# Fitting a Nanobody to the Helical Face of Pcc1

How can a binder cover an oily surface that has charges set into it? The site considered here, on the transcription factor Pcc1 from Archaeoglobales, is mostly helical and mixes methionine, leucine and phenylalanine with aspartate and lysine. Burying nonpolar groups is generally favorable, but burying a polar group without a partner carries a cost.

Target sequence: MLFCDGEVRIKHNFAEIISRALKPDDTQWNETTFEGDEIILRVKTPKIGSMMNAFDDYFLNLKAAFSVLKSLER

Starting nanobody: QVQLQESGGGLVQAGGSLTLSCAVSGLTDSIETMGWFRQAPGKEREFVAAILPVLGVTYYTDSVKGRFTISRDNAKNTVFLQMNSLKPEDTAVYYCAASTRLSLRRFIEQSEDLYWGQGTQVTVSS

Predicted starting complex, target first:
Amino acid sequence: MLFCDGEVRIKHNFAEIISRALKPDDTQWNETTFEGDEIILRVKTPKIGSMMNAFDDYFLNLKAAFSVLKSLER
Amino acid sequence: QVQLQESGGGLVQAGGSLTLSCAVSGLTDSIETMGWFRQAPGKEREFVAAILPVLGVTYYTDSVKGRFTISRDNAKNTVFLQMNSLKPEDTAVYYCAASTRLSLRRFIEQSEDLYWGQGTQVTVSS
Repeated sequence: MLFCDGEVRIKHNFAEIISRALKPDDTQWNETTFEGDEIILRVKTPKIGSMMNAFDDYFLNLKAAFSVLKSLER
Repeated sequence: QVQLQESGGGLVQAGGSLTLSCAVSGLTDSIETMGWFRQAPGKEREFVAAILPVLGVTYYTDSVKGRFTISRDNAKNTVFLQMNSLKPEDTAVYYCAASTRLSLRRFIEQSEDLYWGQGTQVTVSS
């Protein structure tokens, strides 16, 4: 069985905080980590369409997290 | 309403470089995904590159990966496509596109209405 592997890296000053906030939603197919100021999203799925859907779900969650952190800035 | 205007197309020799620009105007605050498609003669329009500016995510079709770079000028709402190591098979009309959805999948698949520019011709001679 062949799998589609994808990795997306997102630079953010609060990468650790955001990564830890997202990590509880990890599944056997995806992993949220960080390195320095980069959020690292890895997805491994049987089909490319499933991989793209997983990344789109991440993108929505990340935008929400960015908005929350931005609203905390005074 | 969003308006897109491409520029920078032209004739270039194989191995050369060209930079395309796309000026975005109108209700630009609603734009979540921007990118480029191309259409060669007798072929369907195909995805080239996308950027999700709020996240800083970029994505490329395999045939241009490593040669093309999509970027955005935050101050001017302008999207660029830097094309290096051009090949004759890159010859096409290049279209700038934008979406109000934060989705690579929907953008690439054109599964919802996108805003489109008029297109700019790129011709790569051998």

Residues are numbered sequentially along each chain, without an antibody numbering scheme. All structures and effects on binding are computational judgments of a modelled interface, and none is measured.

Initially, the binder's CDR2 loop sets Leu52, Leu55 and Val57 around target Phe59. In CDR3, binder residues 102 to 105 lie along the helix bearing target Met52 and Asp56, while CDR1 contributes a salt bridge from Glu32 to target Lys63. Each trial is compared with the baseline, the best design up to that point.

## The CDR2 loop

The L55F variant's predicted affinity probably sinks below the baseline. Binder Leu55 rests against target Phe59, Leu62 and Phe66. Phenylalanine is also nonpolar, but the variant cannot be placed reliably on the target, which suggests that a rigid ring fits this spot poorly.

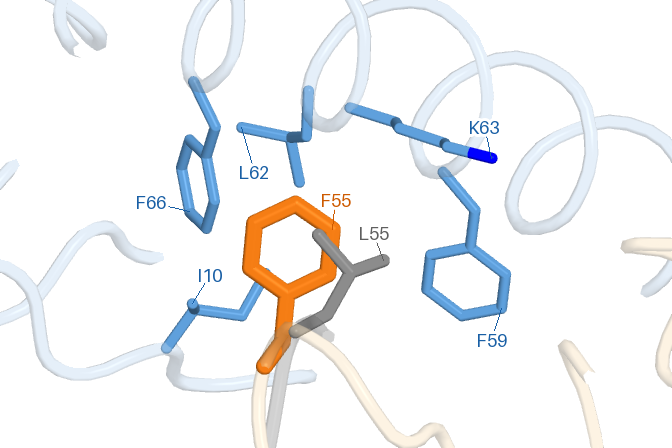
L55F overlaid on the earlier pose, with the old side chain gray, the new one orange, and target Ile10, Phe59, Leu62, Lys63 and Phe66 blue. Dashes in these pictures mark polar contacts in a single prediction; the description keeps to bonds found in a majority of the models.

Once Y59F is in the sequence, affinity is expected to be higher, and this variant becomes the baseline. The mutation removes a hydroxyl from CDR2, yet neither ring makes a lasting contact with the target. Binder Ile108 newly reaches target Met52, so the benefit may be indirect.

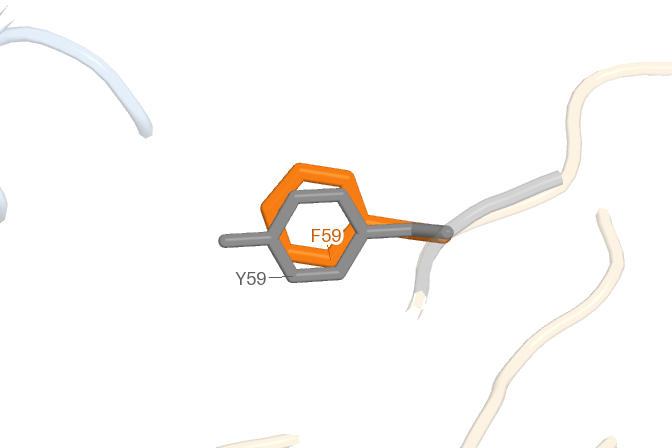
Y59F, with no target residue near enough to be drawn.

With L55I, the binder is predicted to hold the target less avidly. Isoleucine keeps leucine's partners and adds target Lys63, which binder Val54 now also touches. The contacts do not explain the loss, although branching next to the backbone may suit the loop less well.

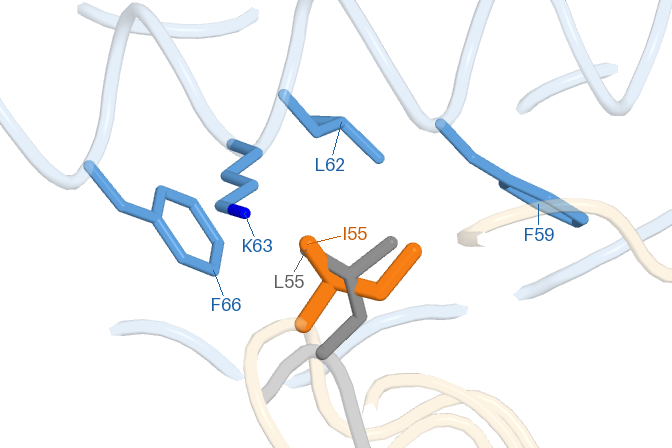
L55I beside target Phe59, Leu62, Lys63 and Phe66.

## The Met52 patch and its surroundings

With I108Y introduced, computed affinity rises, and the mutation is kept. In CDR3, binder Ile108 touches only target Met52, whereas tyrosine spans both Met52 and Ile48. Binder Phe59 also gains target Phe55, although binder Leu102 loses target Leu60. The broader ring plausibly covers more of this nonpolar patch.

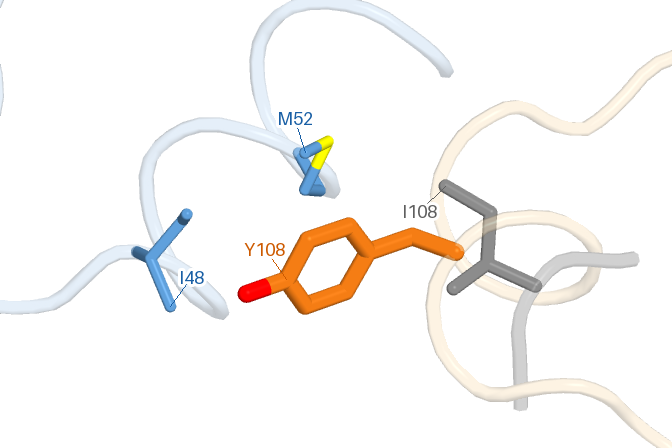
I108Y beside target Ile48 and Met52.

The T58E variant's predicted affinity stays about level with the baseline, so it is not adopted. Neither threonine nor glutamate at this CDR2 position engages the target consistently, and the added charge appears to matter little.

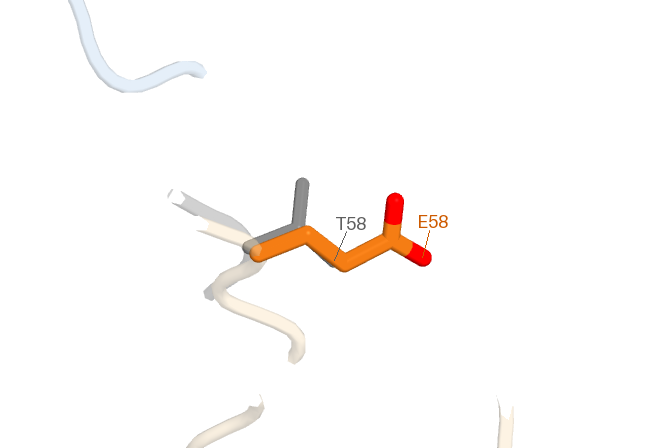
T58E, with no target residue within drawing range.

Once F59E and Y108N are in the sequence, affinity is expected to be far lower. In the baseline, binder Phe59 contacts target Val8 and Phe55, and binder Tyr108 covers target Ile48 and Met52. The variant has no dependable binding geometry. Polar groups are probably poor substitutes for rings here, though the two effects cannot be separated.

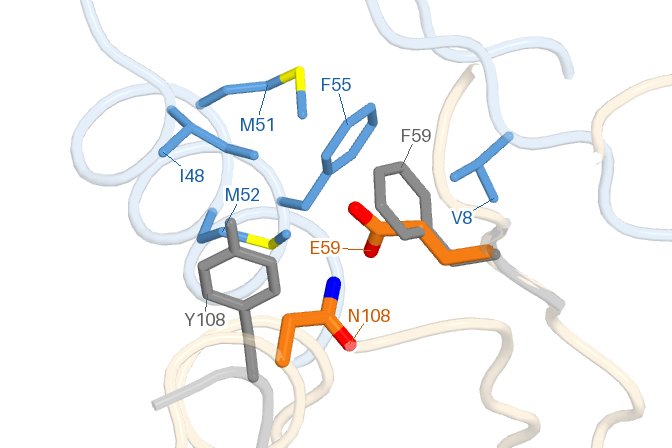
F59E and Y108N overlaid on the earlier pose, near target Val8, Ile48, Met51, Met52 and Phe55.

## Around Asp56 and Phe59 of the target

With S103D, the binder is predicted to bind less avidly. The hydroxyl of binder Ser103 in CDR3 forms a hydrogen bond with target Asp56. Aspartate instead brings one negative charge close to another, so an attraction probably becomes a repulsion.

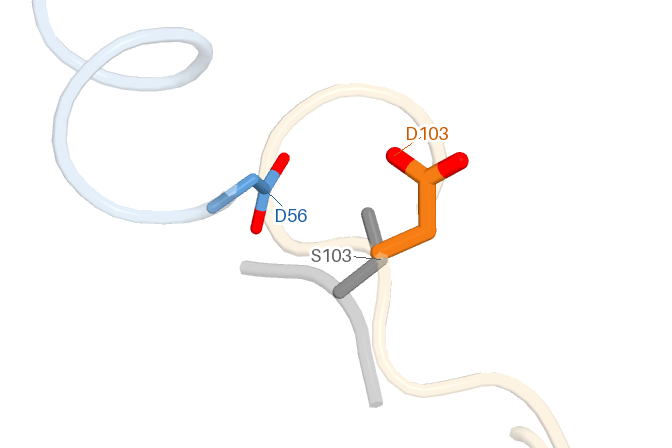
S103D beside target Asp56.

With L104Y introduced, computed affinity falls sharply. Binder Leu104 lies against target Met52 while its backbone hydrogen-bonds to target Asp56. No convincing complex emerges with tyrosine, whose bulk and hydroxyl may be hard to accommodate so close to the helix.

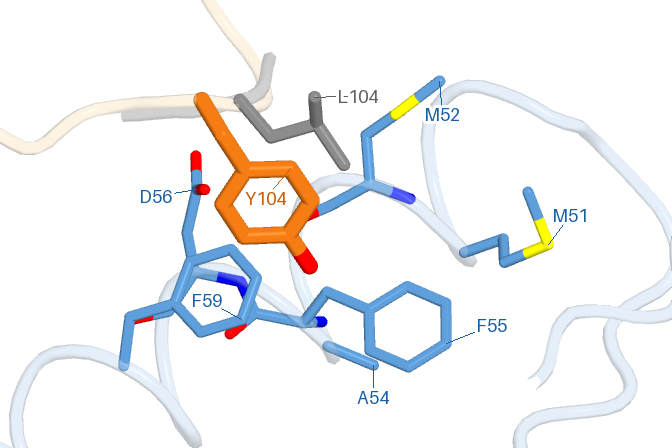
L104Y overlaid on the earlier pose, among target Met51, Met52, Phe55, Asp56 and Phe59.

The L55Y variant's predicted affinity probably drops below the baseline. Tyrosine retains target Phe59, Leu62 and Phe66, reaches Ile10, and hydrogen-bonds to the backbone of target Phe59 and Lys63. A richer set of contacts therefore need not mean a better design. As with phenylalanine, the ring may fit less comfortably than leucine.

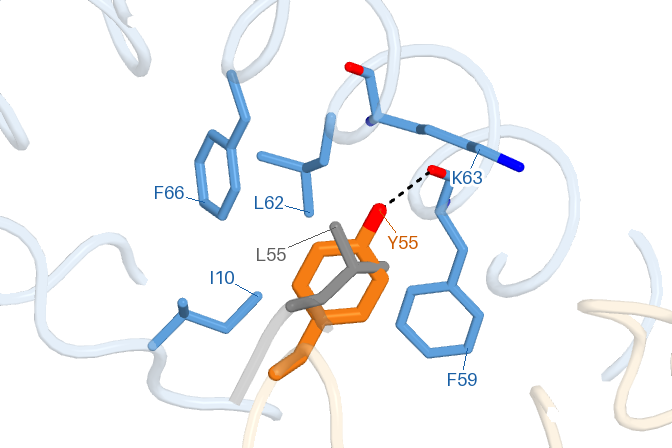
L55Y beside target Ile10, Phe59, Leu62, Lys63 and Phe66.

## The edges of the interface

Once T58E, S99D and R105L are in the sequence, affinity is expected to be higher, and all three enter the baseline. Binder positions 58 and 99 make no persistent target contact before or after. In CDR3, Arg105 hydrogen-bonds to target Asn53 and the backbone of Gly49. Leucine gives up those bonds but still touches target Gly49, Met52 and Asn53, and keeps the backbone bond to Asp56.

Leucine may cover this surface without the cost of partly burying a charge. T58E alone is neutral in the predictions, but nothing separates R105L from S99D.

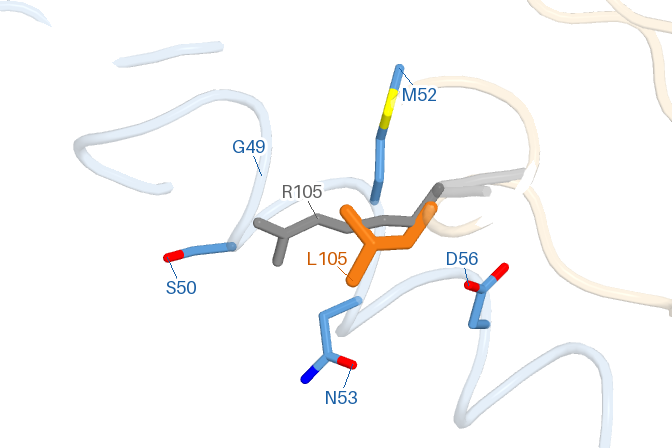
R105L beside target Gly49, Met52, Asn53 and Asp56.

With D29S, V54S and E112D, the binder is predicted to bind much as before, and the baseline stands. Binder positions 29 in CDR1 and 112 in CDR3 have no stable target partner, while position 54 in CDR2 only grazes target Phe66 as either residue. Binder Leu55 gains target Lys63, binder Leu104 gains target Phe55, and binder Leu102 loses target Phe59, with no evident net effect.

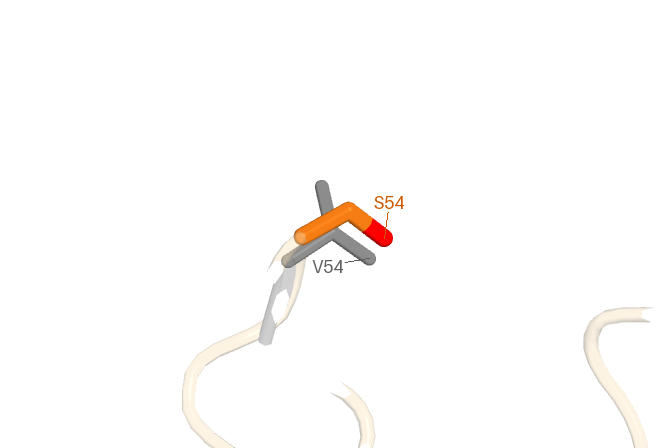
V54S, with no target residue close enough to appear.

With V54S and F107L introduced, computed affinity rises, and both are carried forward. Binder Ser54 brushes target Lys63 as well as Phe66, while CDR3 position 107 has no regular target contact as either residue. The shifts at binder Leu55, Leu102 and Leu104 repeat those of the preceding trial, so they do not explain the gain. F107L may influence the loop's shape, but it is not tested alone.

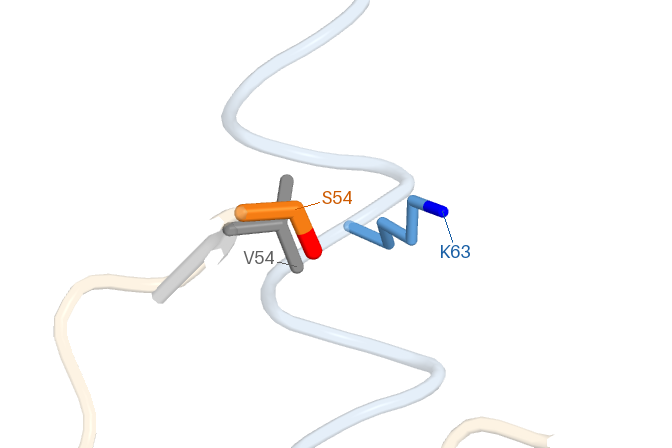
V54S near target Lys63.

## The nonpolar center

The predicted affinity of the L55R and L104F variant sinks far below the baseline. Binder Leu55 sits against target Phe59, Leu62, Lys63 and Phe66, and binder Leu104 against target Met52, Phe55 and Phe59. The variant finds no well-defined placement. Arginine would bring a positive charge into oily surroundings next to a lysine, while phenylalanine may crowd position 104.

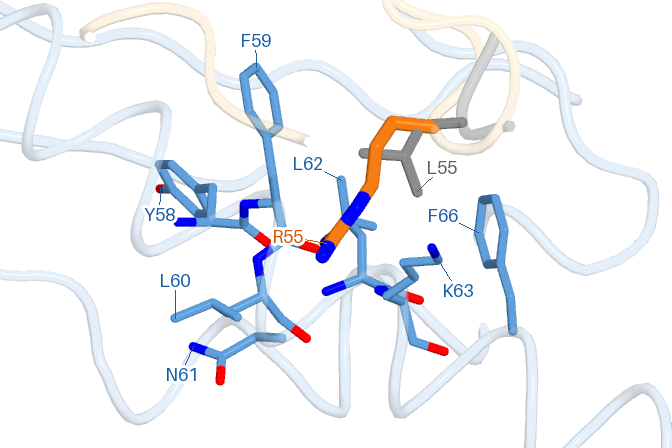
L55R overlaid on the earlier pose, near target Phe59, Leu62, Lys63 and Phe66.

Once L52G and L102Y are in the sequence, affinity is expected to be much lower. Binder Leu52 contacts target Phe59, and binder Leu102 contacts target Lys63. With the pair replaced, the complex cannot be modelled with confidence. Glycine removes a nonpolar side chain and loosens the backbone, while tyrosine adds bulk; either could be responsible.

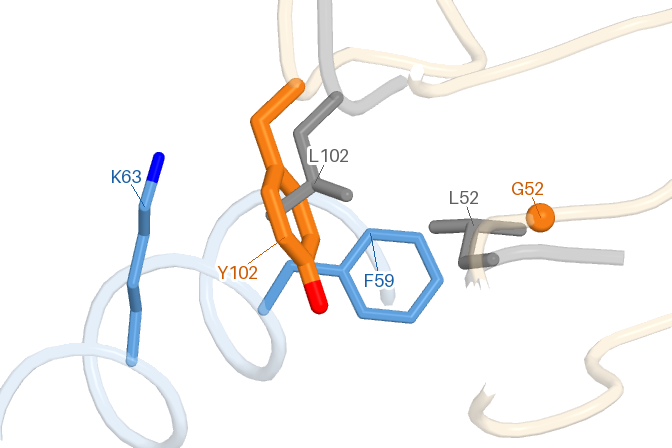
L102Y and L52G with target Phe59 and Lys63.

With L55I, L104M and Y108I, the binder is predicted to bind less avidly. Binder Ile55 keeps leucine's partners. Binder Met104 retains target Met52 and the backbone bond to Asp56, but loses Phe55 and Phe59. Binder Ile108 loses target Ile48 and only skims Met52. Binder Phe59 leaves target Met51 and, along with binder Leu102, gains target Phe59.

Thinner coverage is a plausible cause, and earlier single mutations already favor leucine at 55 and tyrosine at 108.

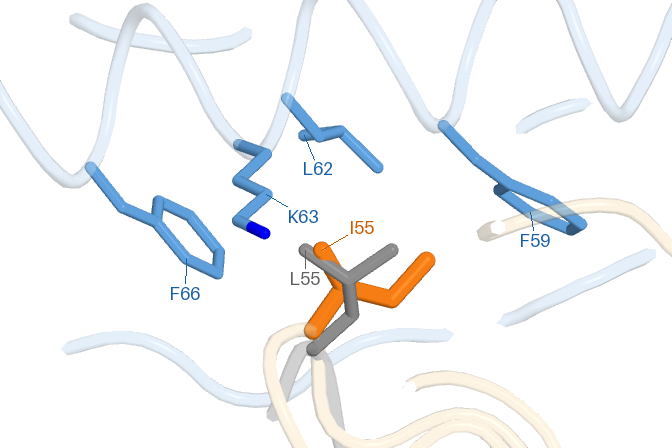
L55I against target Phe59, Leu62, Lys63 and Phe66.

With L55V and L104F introduced, computed affinity falls. Binder Val55 keeps the same partners, while binder Phe104 holds target Met52 and Asp56 but loses Phe55 and Phe59. Binder Phe59 trades target Met51, Met52 and Phe55 for target Phe59, and binder Leu102 gains target Phe59 and Leu60.

This variant differs from the L55R and L104F pair only at position 55, so its milder loss indicates that arginine is tolerated less well there than valine.

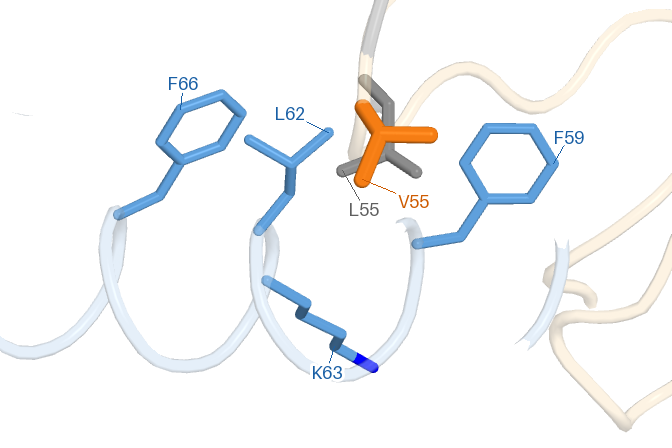
L55V beside target Phe59, Leu62, Lys63 and Phe66.

The predicted affinity of the F59G, L105I and Y108D variant lies far below the baseline. Binder Phe59, Leu105 and Tyr108 all converge on target Met52, and respectively also reach Met51 and Phe55, Gly49, and Ile48. No credible arrangement is found after the mutations. Removing both rings and adding a charge probably undermines this cluster, though the share of each mutation is unknown.

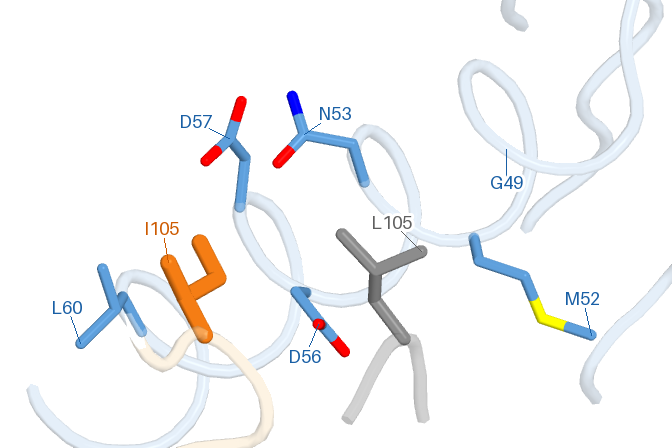
L105I overlaid on the earlier pose, near target Gly49, Met52, Asn53 and Asp56.

## What this surface asks of a binder

The best design overall carries V54S, T58E, Y59F, S99D, R105L, F107L and I108Y. It is predicted to bind far better than the starting nanobody, and its interface is modelled with moderate confidence.

Final design: QVQLQESGGGLVQAGGSLTLSCAVSGLTDSIETMGWFRQAPGKEREFVAAILPSLGVEFYTDSVKGRFTISRDNAKNTVFLQMNSLKPEDTAVYYCAADTRLSLLRLYEQSEDLYWGQGTQVTVSS

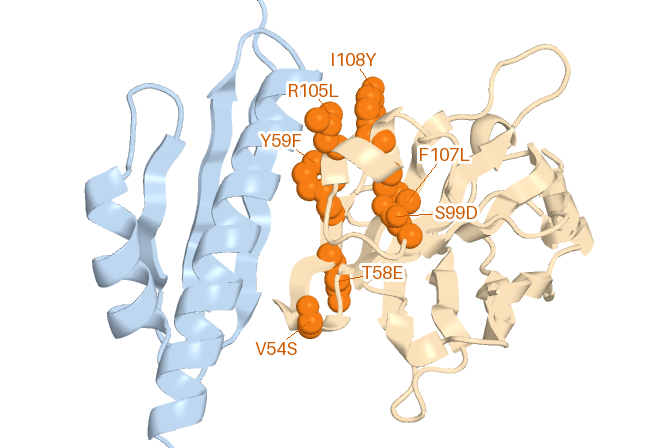
The final complex, with the target pale blue, the binder pale orange and the side chains that differ from the start as orange spheres.

The predictions favor two adjoining nonpolar clusters. Binder Leu52, Leu55 and Val57 surround target Phe59, with Leu102 alongside at target Lys63. Binder Phe59, Leu104, Leu105 and Tyr108 surround target Met52. Leucine outperforms every alternative tried at 55 and 104, although most changes at 104 come with other mutations. Phenylalanine at 59 and tyrosine at 108 each have direct support, whereas leucine at 105 is supported only in combination.

Between the clusters, target Asp56 is best served by a neutral hydrogen-bond donor, binder Ser103, together with the backbone of binder residues 104 and 105. The predictions disfavor a negative charge at 103, rings at 55 or 104, arginine at 55, and combinations that strip the clusters of their nonpolar side chains.